# A minibinder interface on a pyridoxamine 5'-phosphate oxidase domain protein

The surface covered by the binder combines a hydrophobic stretch, rich in aromatic side chains, with a polar region bearing arginine and lysine. It belongs to a pyridoxamine 5'-phosphate oxidase N-terminal domain-containing protein from Micrococcales, which a 79-residue minibinder meets through two helices and neighbouring loops.

Target sequence: MTAQPEIPAEYADLLEIPVASLSTVGPSGYPQVSAVWFLAEDGRIKTSIHESRQKFKNAVRTGKATWLFVDPANPYRTLEIRGDVSVEEDFPALDFMRRQFAKYGTSPEEFQGEKDEGRKVLVVTPVRVRTWG

Starting binder sequence: MPRPKYTFQSEEEKELFAKLASFVLKKTPDLPPQQAFLLVVDLFLDFKAVKPEGDGEPEYDEEEFMKVFEEVEEEVKKQ

Predicted structure:
């Protein structure tokens, strides 16, 4: 078993930024990328997501995803994390969603409707880490 | 073969989108406006869990959504 790569300490602050890019491969083979909320914990990058979302379906189907973190104060300073996908359940307690929303000073109750049943945690475990800047 | 564009289905949906827009704009004021808009759309679609026909995200009426986003942006600037 190969040891999980380390995130260089000089770039660990980029895991605390508010928004990062998540890239997944769509059904046609083209990458799809979007800016998303996230939470880094336990050496993994996680995001609360409903199972109906295309990026969730992409990530589960391929088992792979890439995160890009760009320093808001210096666009030439970046951290890329390529990794393996796993899924954790979060309904009915929504414990992860609450932890993620706490990073942003809010809670899911401020925004929730009736669609919590399909709430998942998309988990990316690093396989390859690259930095720039 | 174009997909039907998603539009707000109720005033409650517009209010949710506006609430998300207000929160994102206040919490991350340095995020470029277009990126803030796209993030709000992503959060809204996630919270509504809109079930698309087939395997994909619904396309949304960008003009309708941007109009609401811009109204919120103006209100936030007045604060």
């Amino acid at each position: 078993m190969t040891a999980q790569p380390e995130i260089p300490a000089e770039y660990a602050d980029l895991l605390e930024i508010p928004v990062a890019s998540l890239s997944t491969v769509g059904p046609s083979g083209y990458p799809q990328v979007s800016a998303v909320w996230f939470l880094a914990e336990d050496g993994r990058i996680k995001t609360s997501i409903h199972e109906s979302r295309q990026k969730f379906k992409n990530a589960v189907r391929t088992g792979k995803a890439t995160w890009l973190f760009v320093d808001p104060a210096n666009p030439y300073r970046t951290l890329e994390i390529r990794g393996d996908v796993s899924v954790e359940e979060d309904f009915p307690a929504l414990d992860f969603m609450r932890r993620q929303f706490a990073k942003y000073g809010t809670s899911p109750e401020e925004f929730q409707g009736e669609k919590d049943e399909g709430r998942k945690v998309l988990v990316v475990t690093p396989v390859r880490v690259r930095t720039w800047g | 073969m174009p997909r039907p564009k998603y539009t707000f289905q109720s005033e409650e949906e517009k209010e949710l989108f506006a609430k998300l827009a207000s929160f994102v704009l206040k919490k991350t004021p340095d995020l470029p406006p277009q990126q803030a808009f796209l993030l709000v759309v992503d959060l809204f679609l996630d919270f509504k869990a809109v079930k698309p026909e087939g395997d994909g995200e619904p396309e949304y009426d960008e003009e309708e959504f941007m109009k609401v986003f811009e109204e919120v942006e103006e209100e936030v600037k007045k604060q």

All structures here are computational predictions, and each outcome is calculated from the modelled interface, not measured. Every round makes one mutation in the binder and compares it with the reference, the best design so far.

## The loop between the helices and the polar end of helix 2

The first round changes leucine 31 to methionine, at a loop position that only grazes the target's Val19. The mutation is predicted to be affinity-neutral, and the reference stands. Methionine packs against Val19, while the binder's Asp46 loses its salt bridge to target Arg53. Either hydrophobic side chain seems adequate at this edge.

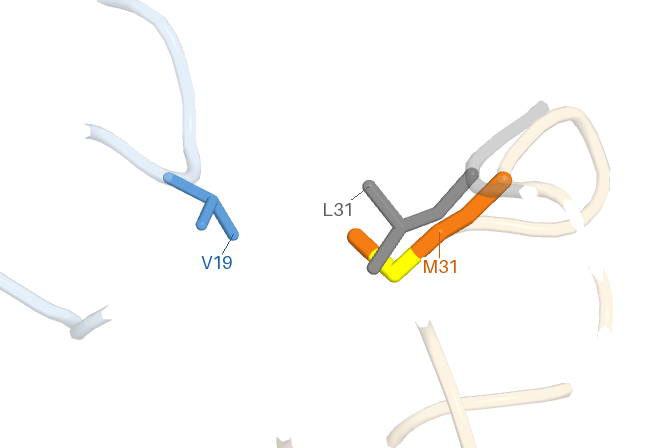
Leucine 31 to methionine beside Val19, with the old side chain gray, the new one orange and the target's residues blue. Throughout, dashed lines are the polar contacts of just the one model drawn; only those that persist from model to model count as bonds in the text.

Next comes aspartate 46 to valine, in helix 2. The aspartate packs against target Ile49 and Arg53, hydrogen-bonds to the His50 backbone and forms salt bridges with Arg53 and Arg119. With valine, the binder is predicted to grip the target far worse, and no reliable bound arrangement emerges. The likely cause is that valine offers the arginines neither charge nor hydrogen bonds.

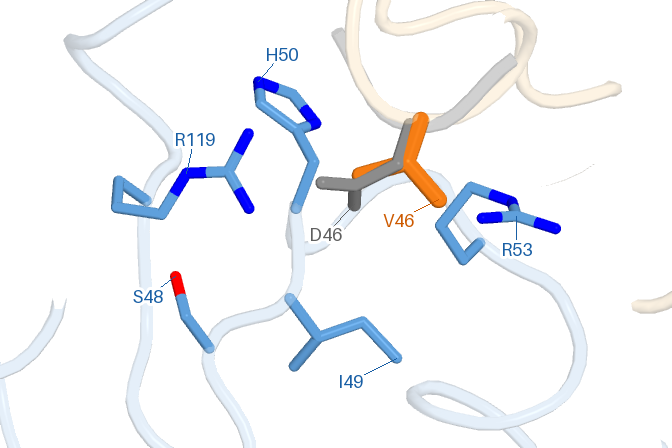
Aspartate 46 to valine, laid onto the earlier design's pose near target Ile49, His50, Arg53 and Arg119.

The adjacent mutation, leucine 45 to aspartate, replaces a residue in marginal contact with target Arg53. A binder carrying it is expected to underperform the reference. Aspartate does form a salt bridge with Arg53, but binder Ala49 loses contact with target His50. The cost may lie in the helix itself, since aspartate favors helices less than leucine does.

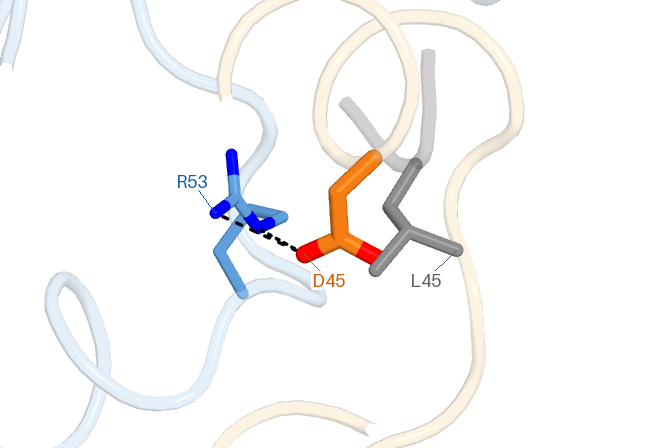
Leucine 45 to aspartate beside target Arg53.

## Helix 1 and the aromatic surface

Leucine 20 to histidine alters a helix 1 residue that rests on the target's Phe111. The predicted outcome for engagement is a loss. Histidine still reaches the ring, but binder Lys19 no longer does. A polar imidazole is probably a poorer partner than leucine for this nonpolar surface.

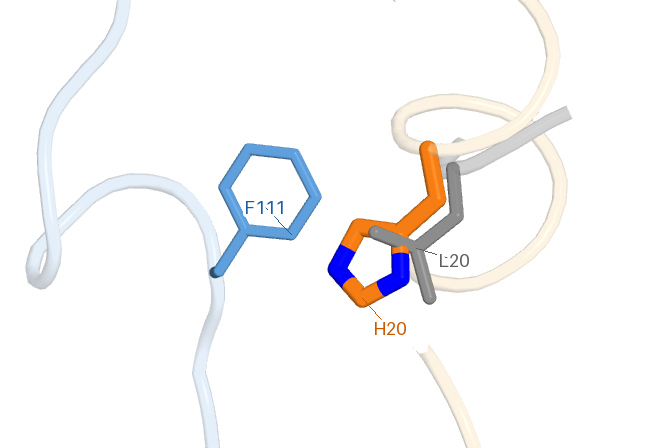
Leucine 20 to histidine against target Phe111.

One turn along, phenylalanine 23 to tyrosine adds a hydroxyl to a ring lying against target Trp37, Tyr104, Thr106 and Phe111. The model classes this as affinity-neutral, so phenylalanine stays. Tyrosine keeps Thr106 and Phe111 but gives up Trp37 and Tyr104, suggesting that the ring can do without those contacts.

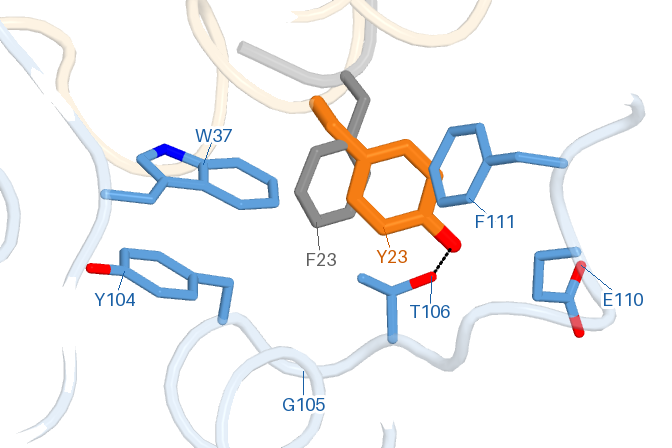
Phenylalanine 23 to tyrosine among target Trp37, Tyr104, Thr106 and Phe111.

## The loop after helix 2

Glycine 56 to glutamate places a side chain where the binder's backbone hydrogen-bonds to target Gln54. With it, the binder is predicted to grip the target better, and this design becomes the reference. Glutamate hydrogen-bonds to target Gln32 in place of the Gln54 contact, while binder Glu57 gains a hydrogen bond to the backbone of target Lys55. The loop may thus sit better against this polar surface.

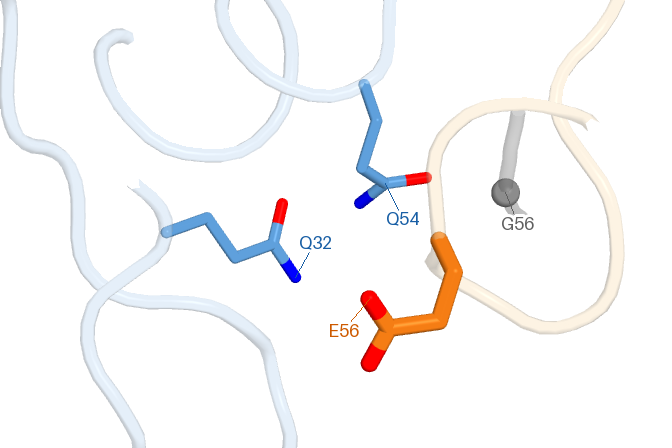
Glycine 56 to glutamate near target Gln32 and Gln54.

Earlier in the loop, alanine 49 to glutamine enlarges a residue touching target His50 and Glu114. The variant is expected to track the reference closely and is not kept. Glutamine hydrogen-bonds to His50 but leaves Glu114, and binder Asp46 loses contacts with target Ile49 and Arg119. The gains and losses may cancel.

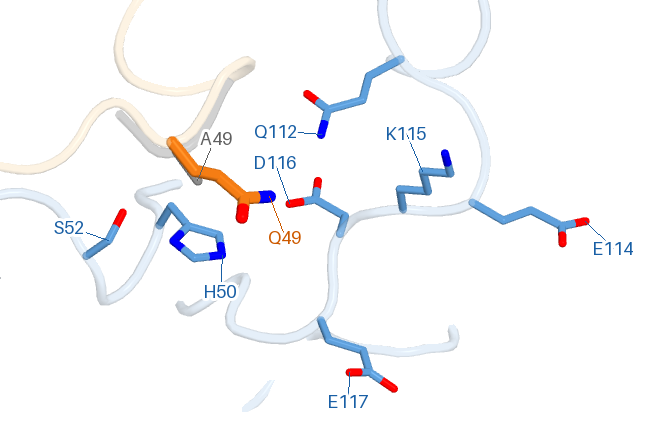
Alanine 49 to glutamine near target His50, Ser52, Glu114 and Lys115.

## The hydrophobic margins

Leucine 31 to lysine revisits the interhelical loop, where leucine packs against target Val19 in the current reference. The computed effect on engagement is a loss. Lysine makes no lasting contact with the target. Given that methionine is tolerated, this position appears to prefer an uncharged, hydrophobic side chain.

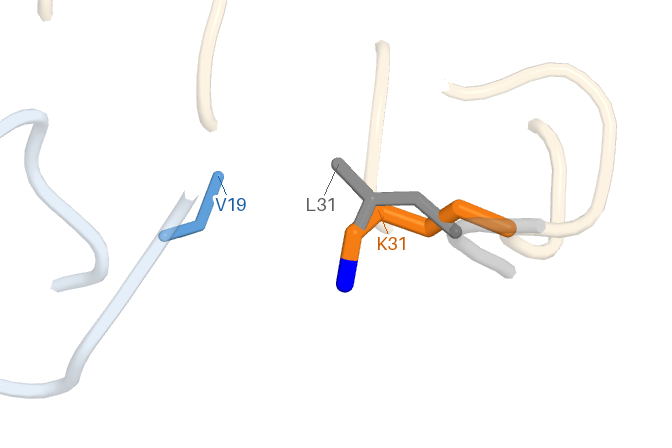
Leucine 31 to lysine beside target Val19.

In helix 1, leucine 16 to glutamine replaces a residue that contacts target Phe111 and Gln112. This mutation is predicted to reduce affinity. Glutamine retains only Gln112, and binder Phe47 loses touch with target Met97. As at position 20, a polar group seems ill suited to covering Phe111.

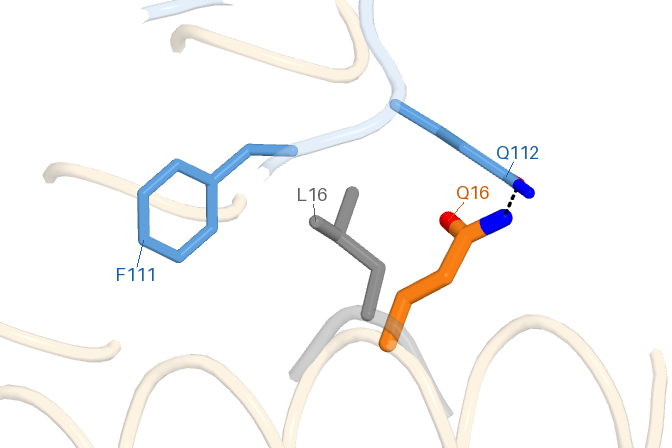
Leucine 16 to glutamine near target Phe111 and Gln112.

## Helix 2 across the polar and aromatic regions

Aspartate 42 to glutamate lengthens a residue that forms salt bridges with target Arg53 and Lys55, plus a backbone hydrogen bond to Arg53. With glutamate, the modelled grip is about the same, and aspartate is retained. Both salt bridges survive, although the hydrogen bond goes. Charge probably matters more here than exact length.

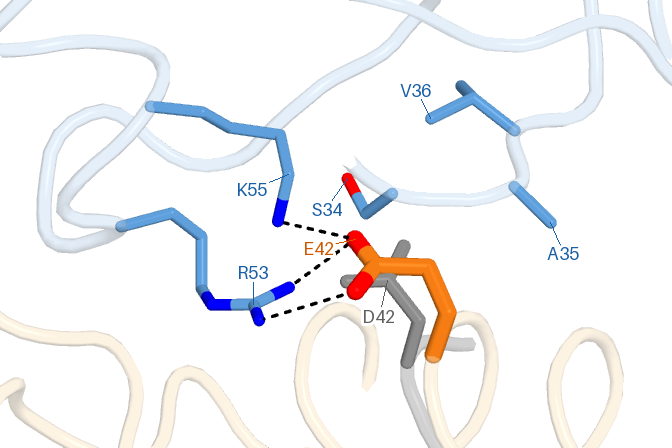
Aspartate 42 to glutamate near target Arg53 and Lys55.

Lysine 48 to aspartate reverses a charge at the fringe of the interface, where lysine just brushes target Glu114. This binder is expected to fall short of the reference. The aspartate is likewise in only faint contact with Glu114. Repulsion between the acids is a plausible explanation, though the contacts do not establish it.

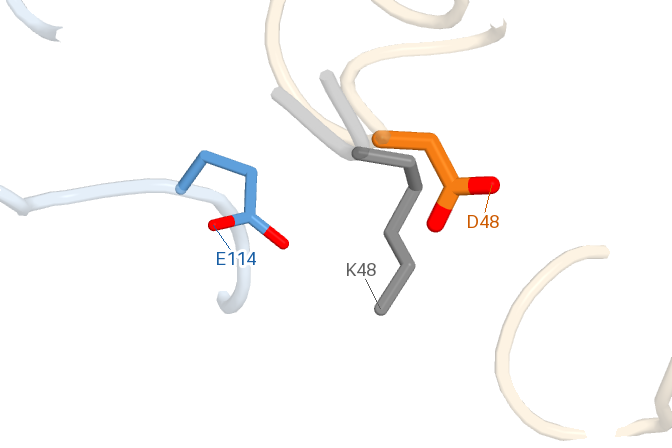
Lysine 48 to aspartate near target Glu114.

Aspartate 46 to glutamine returns to the residue linking target Ile49, His50, Arg53 and Arg119, which now also makes a backbone hydrogen bond with Arg119. The predicted outcome is a large loss of engagement, and the model cannot place the binder with confidence. Glutamine can hydrogen-bond but is longer and neutral. Together with valine, it suggests that the site needs a compact, negatively charged group.

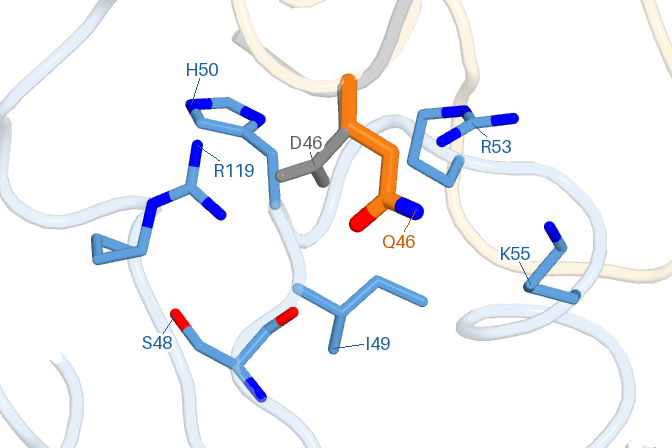
Aspartate 46 to glutamine, laid onto the earlier design's pose near target His50, Arg53, Lys55 and Arg119.

Phenylalanine 47 to leucine shrinks a residue that lies against target Met97, Phe101, Phe111 and Gly113 and shares a backbone hydrogen bond with Glu114. The mutation is predicted to enhance affinity and joins Glu56 in a new reference. Leucine keeps only Phe111, while binder Ala49 shifts from target Glu114 to Lys115 and binder Pro52 meets target Ser52. The smaller side chain may let the following loop settle, but the contacts alone do not explain the gain.

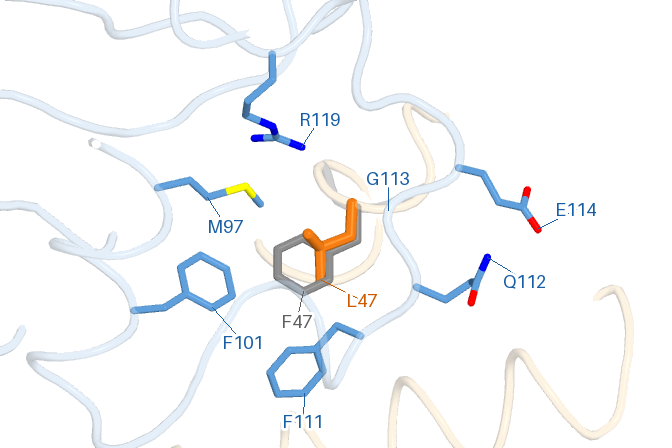
Phenylalanine 47 to leucine near target Met97, Phe101, Phe111 and Glu114.

Lysine 48 to leucine replaces a side chain that, in this reference, forms a salt bridge with target Glu114. With leucine, the binder is predicted to hold the target about equally well, and lysine remains. Leucine merely skims target Gly113 and Lys115. The salt bridge therefore looks dispensable, and the earlier loss probably reflects a drawback of aspartate itself.

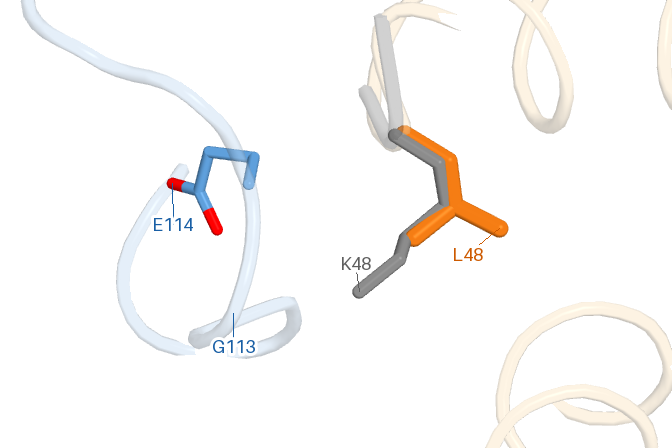
Lysine 48 to leucine near target Gly113 and Glu114.

Leucine 43 to methionine varies a contact with the target's Trp37. The variant is expected to keep pace with the reference, which is unchanged. Methionine also packs against Trp37, although binder Leu39 loses target Val36. The indole appears to accept either aliphatic partner.

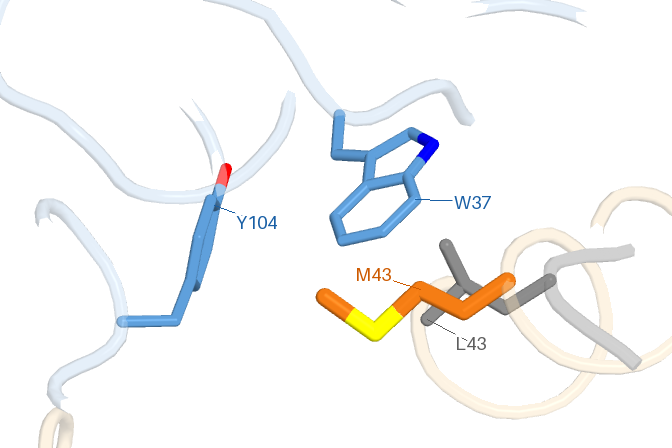
Leucine 43 to methionine near target Trp37 and Tyr104.

Leucine 39 to arginine introduces a charge where leucine covers target Val19, Val36 and Trp37. The modelled result for engagement is a loss. Arginine keeps those contacts, and also packs against target Ala35 and hydrogen-bonds to its backbone. These additions probably fail to repay the cost of drawing a charged group out of water onto a hydrophobic patch.

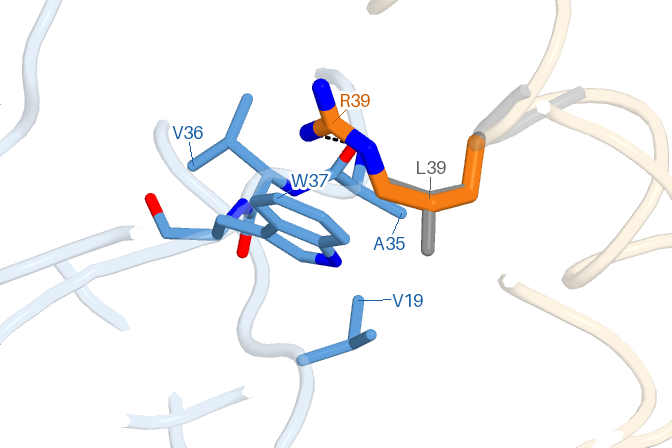
Leucine 39 to arginine among target Val19, Ala35, Val36 and Trp37.

## Helix 1 and the loop after helix 2

Leucine 20 to glutamate puts an acid at the position resting on target Phe111. It is predicted to be strongly affinity-reducing. Glutamate still lies against the ring, so contact alone is evidently insufficient. Read alongside histidine, the result suggests that polarity is costly here and a negative charge especially so.

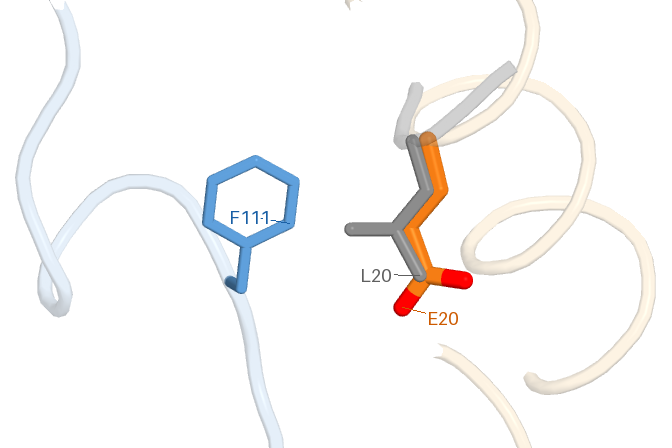
Leucine 20 to glutamate against target Phe111.

Lysine 51 to proline alters a loop residue with no persistent target contact. With proline, the predicted grip is about the same, and the mutation is not adopted. Proline makes no stable contact either, and the loop apparently accommodates its restricted backbone.

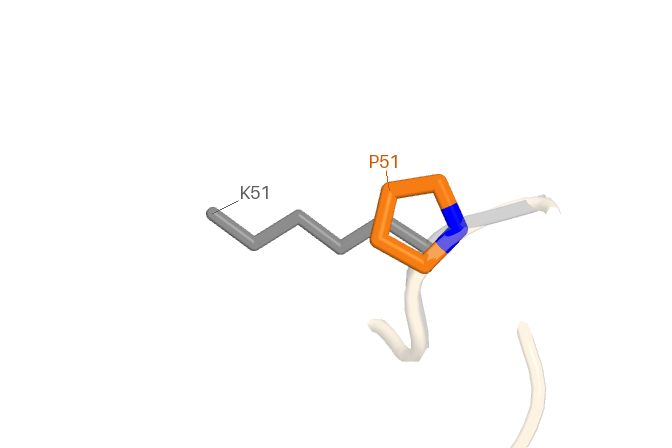
Lysine 51 to proline, with no target residue close enough to be drawn.

## The resulting interface

The best design carries two mutations, glycine 56 to glutamate and phenylalanine 47 to leucine. It is predicted to bind far better than the starting design, with a confidently modelled interface. In this structure binder Asp55, rather than Glu56, hydrogen-bonds to target Gln32, so the benefit of Glu56 may lie in how it positions the loop.

Final binder sequence: MPRPKYTFQSEEEKELFAKLASFVLKKTPDLPPQQAFLLVVDLFLDLKAVKPEGDEEPEYDEEEFMKVFEEVEEEVKKQ

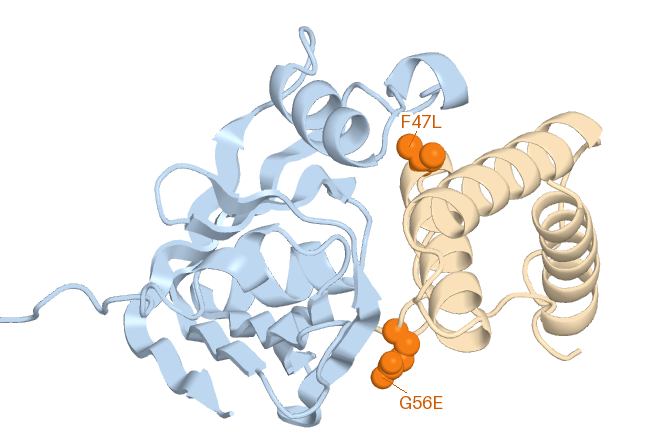
The whole final complex, with the target pale blue, the binder pale orange and the side chains that differ from the start as orange spheres.

The predictions favor a binder anchored by Asp46 between the target's Arg53 and Arg119, where neither valine nor glutamine substitutes. An acid of either length at binder position 42 pairs with target Arg53 and Lys55, and glutamate is preferred to glycine at 56.

Over the target's Phe111, they favor leucine at binder positions 16, 20 and 47, with phenylalanine or tyrosine at 23. Along target Val19, Val36 and Trp37, they favor leucine at 39 and either leucine or methionine at 31 and 43. Binder positions 49 and 51 tolerate the changes tried, and 48 accepts lysine or leucine.

The changes to avoid are polar or charged side chains at binder positions 16, 20, 31 and 39, and aspartate at 45 or 48. An added salt bridge or hydrogen bond does not by itself improve predicted binding to this target.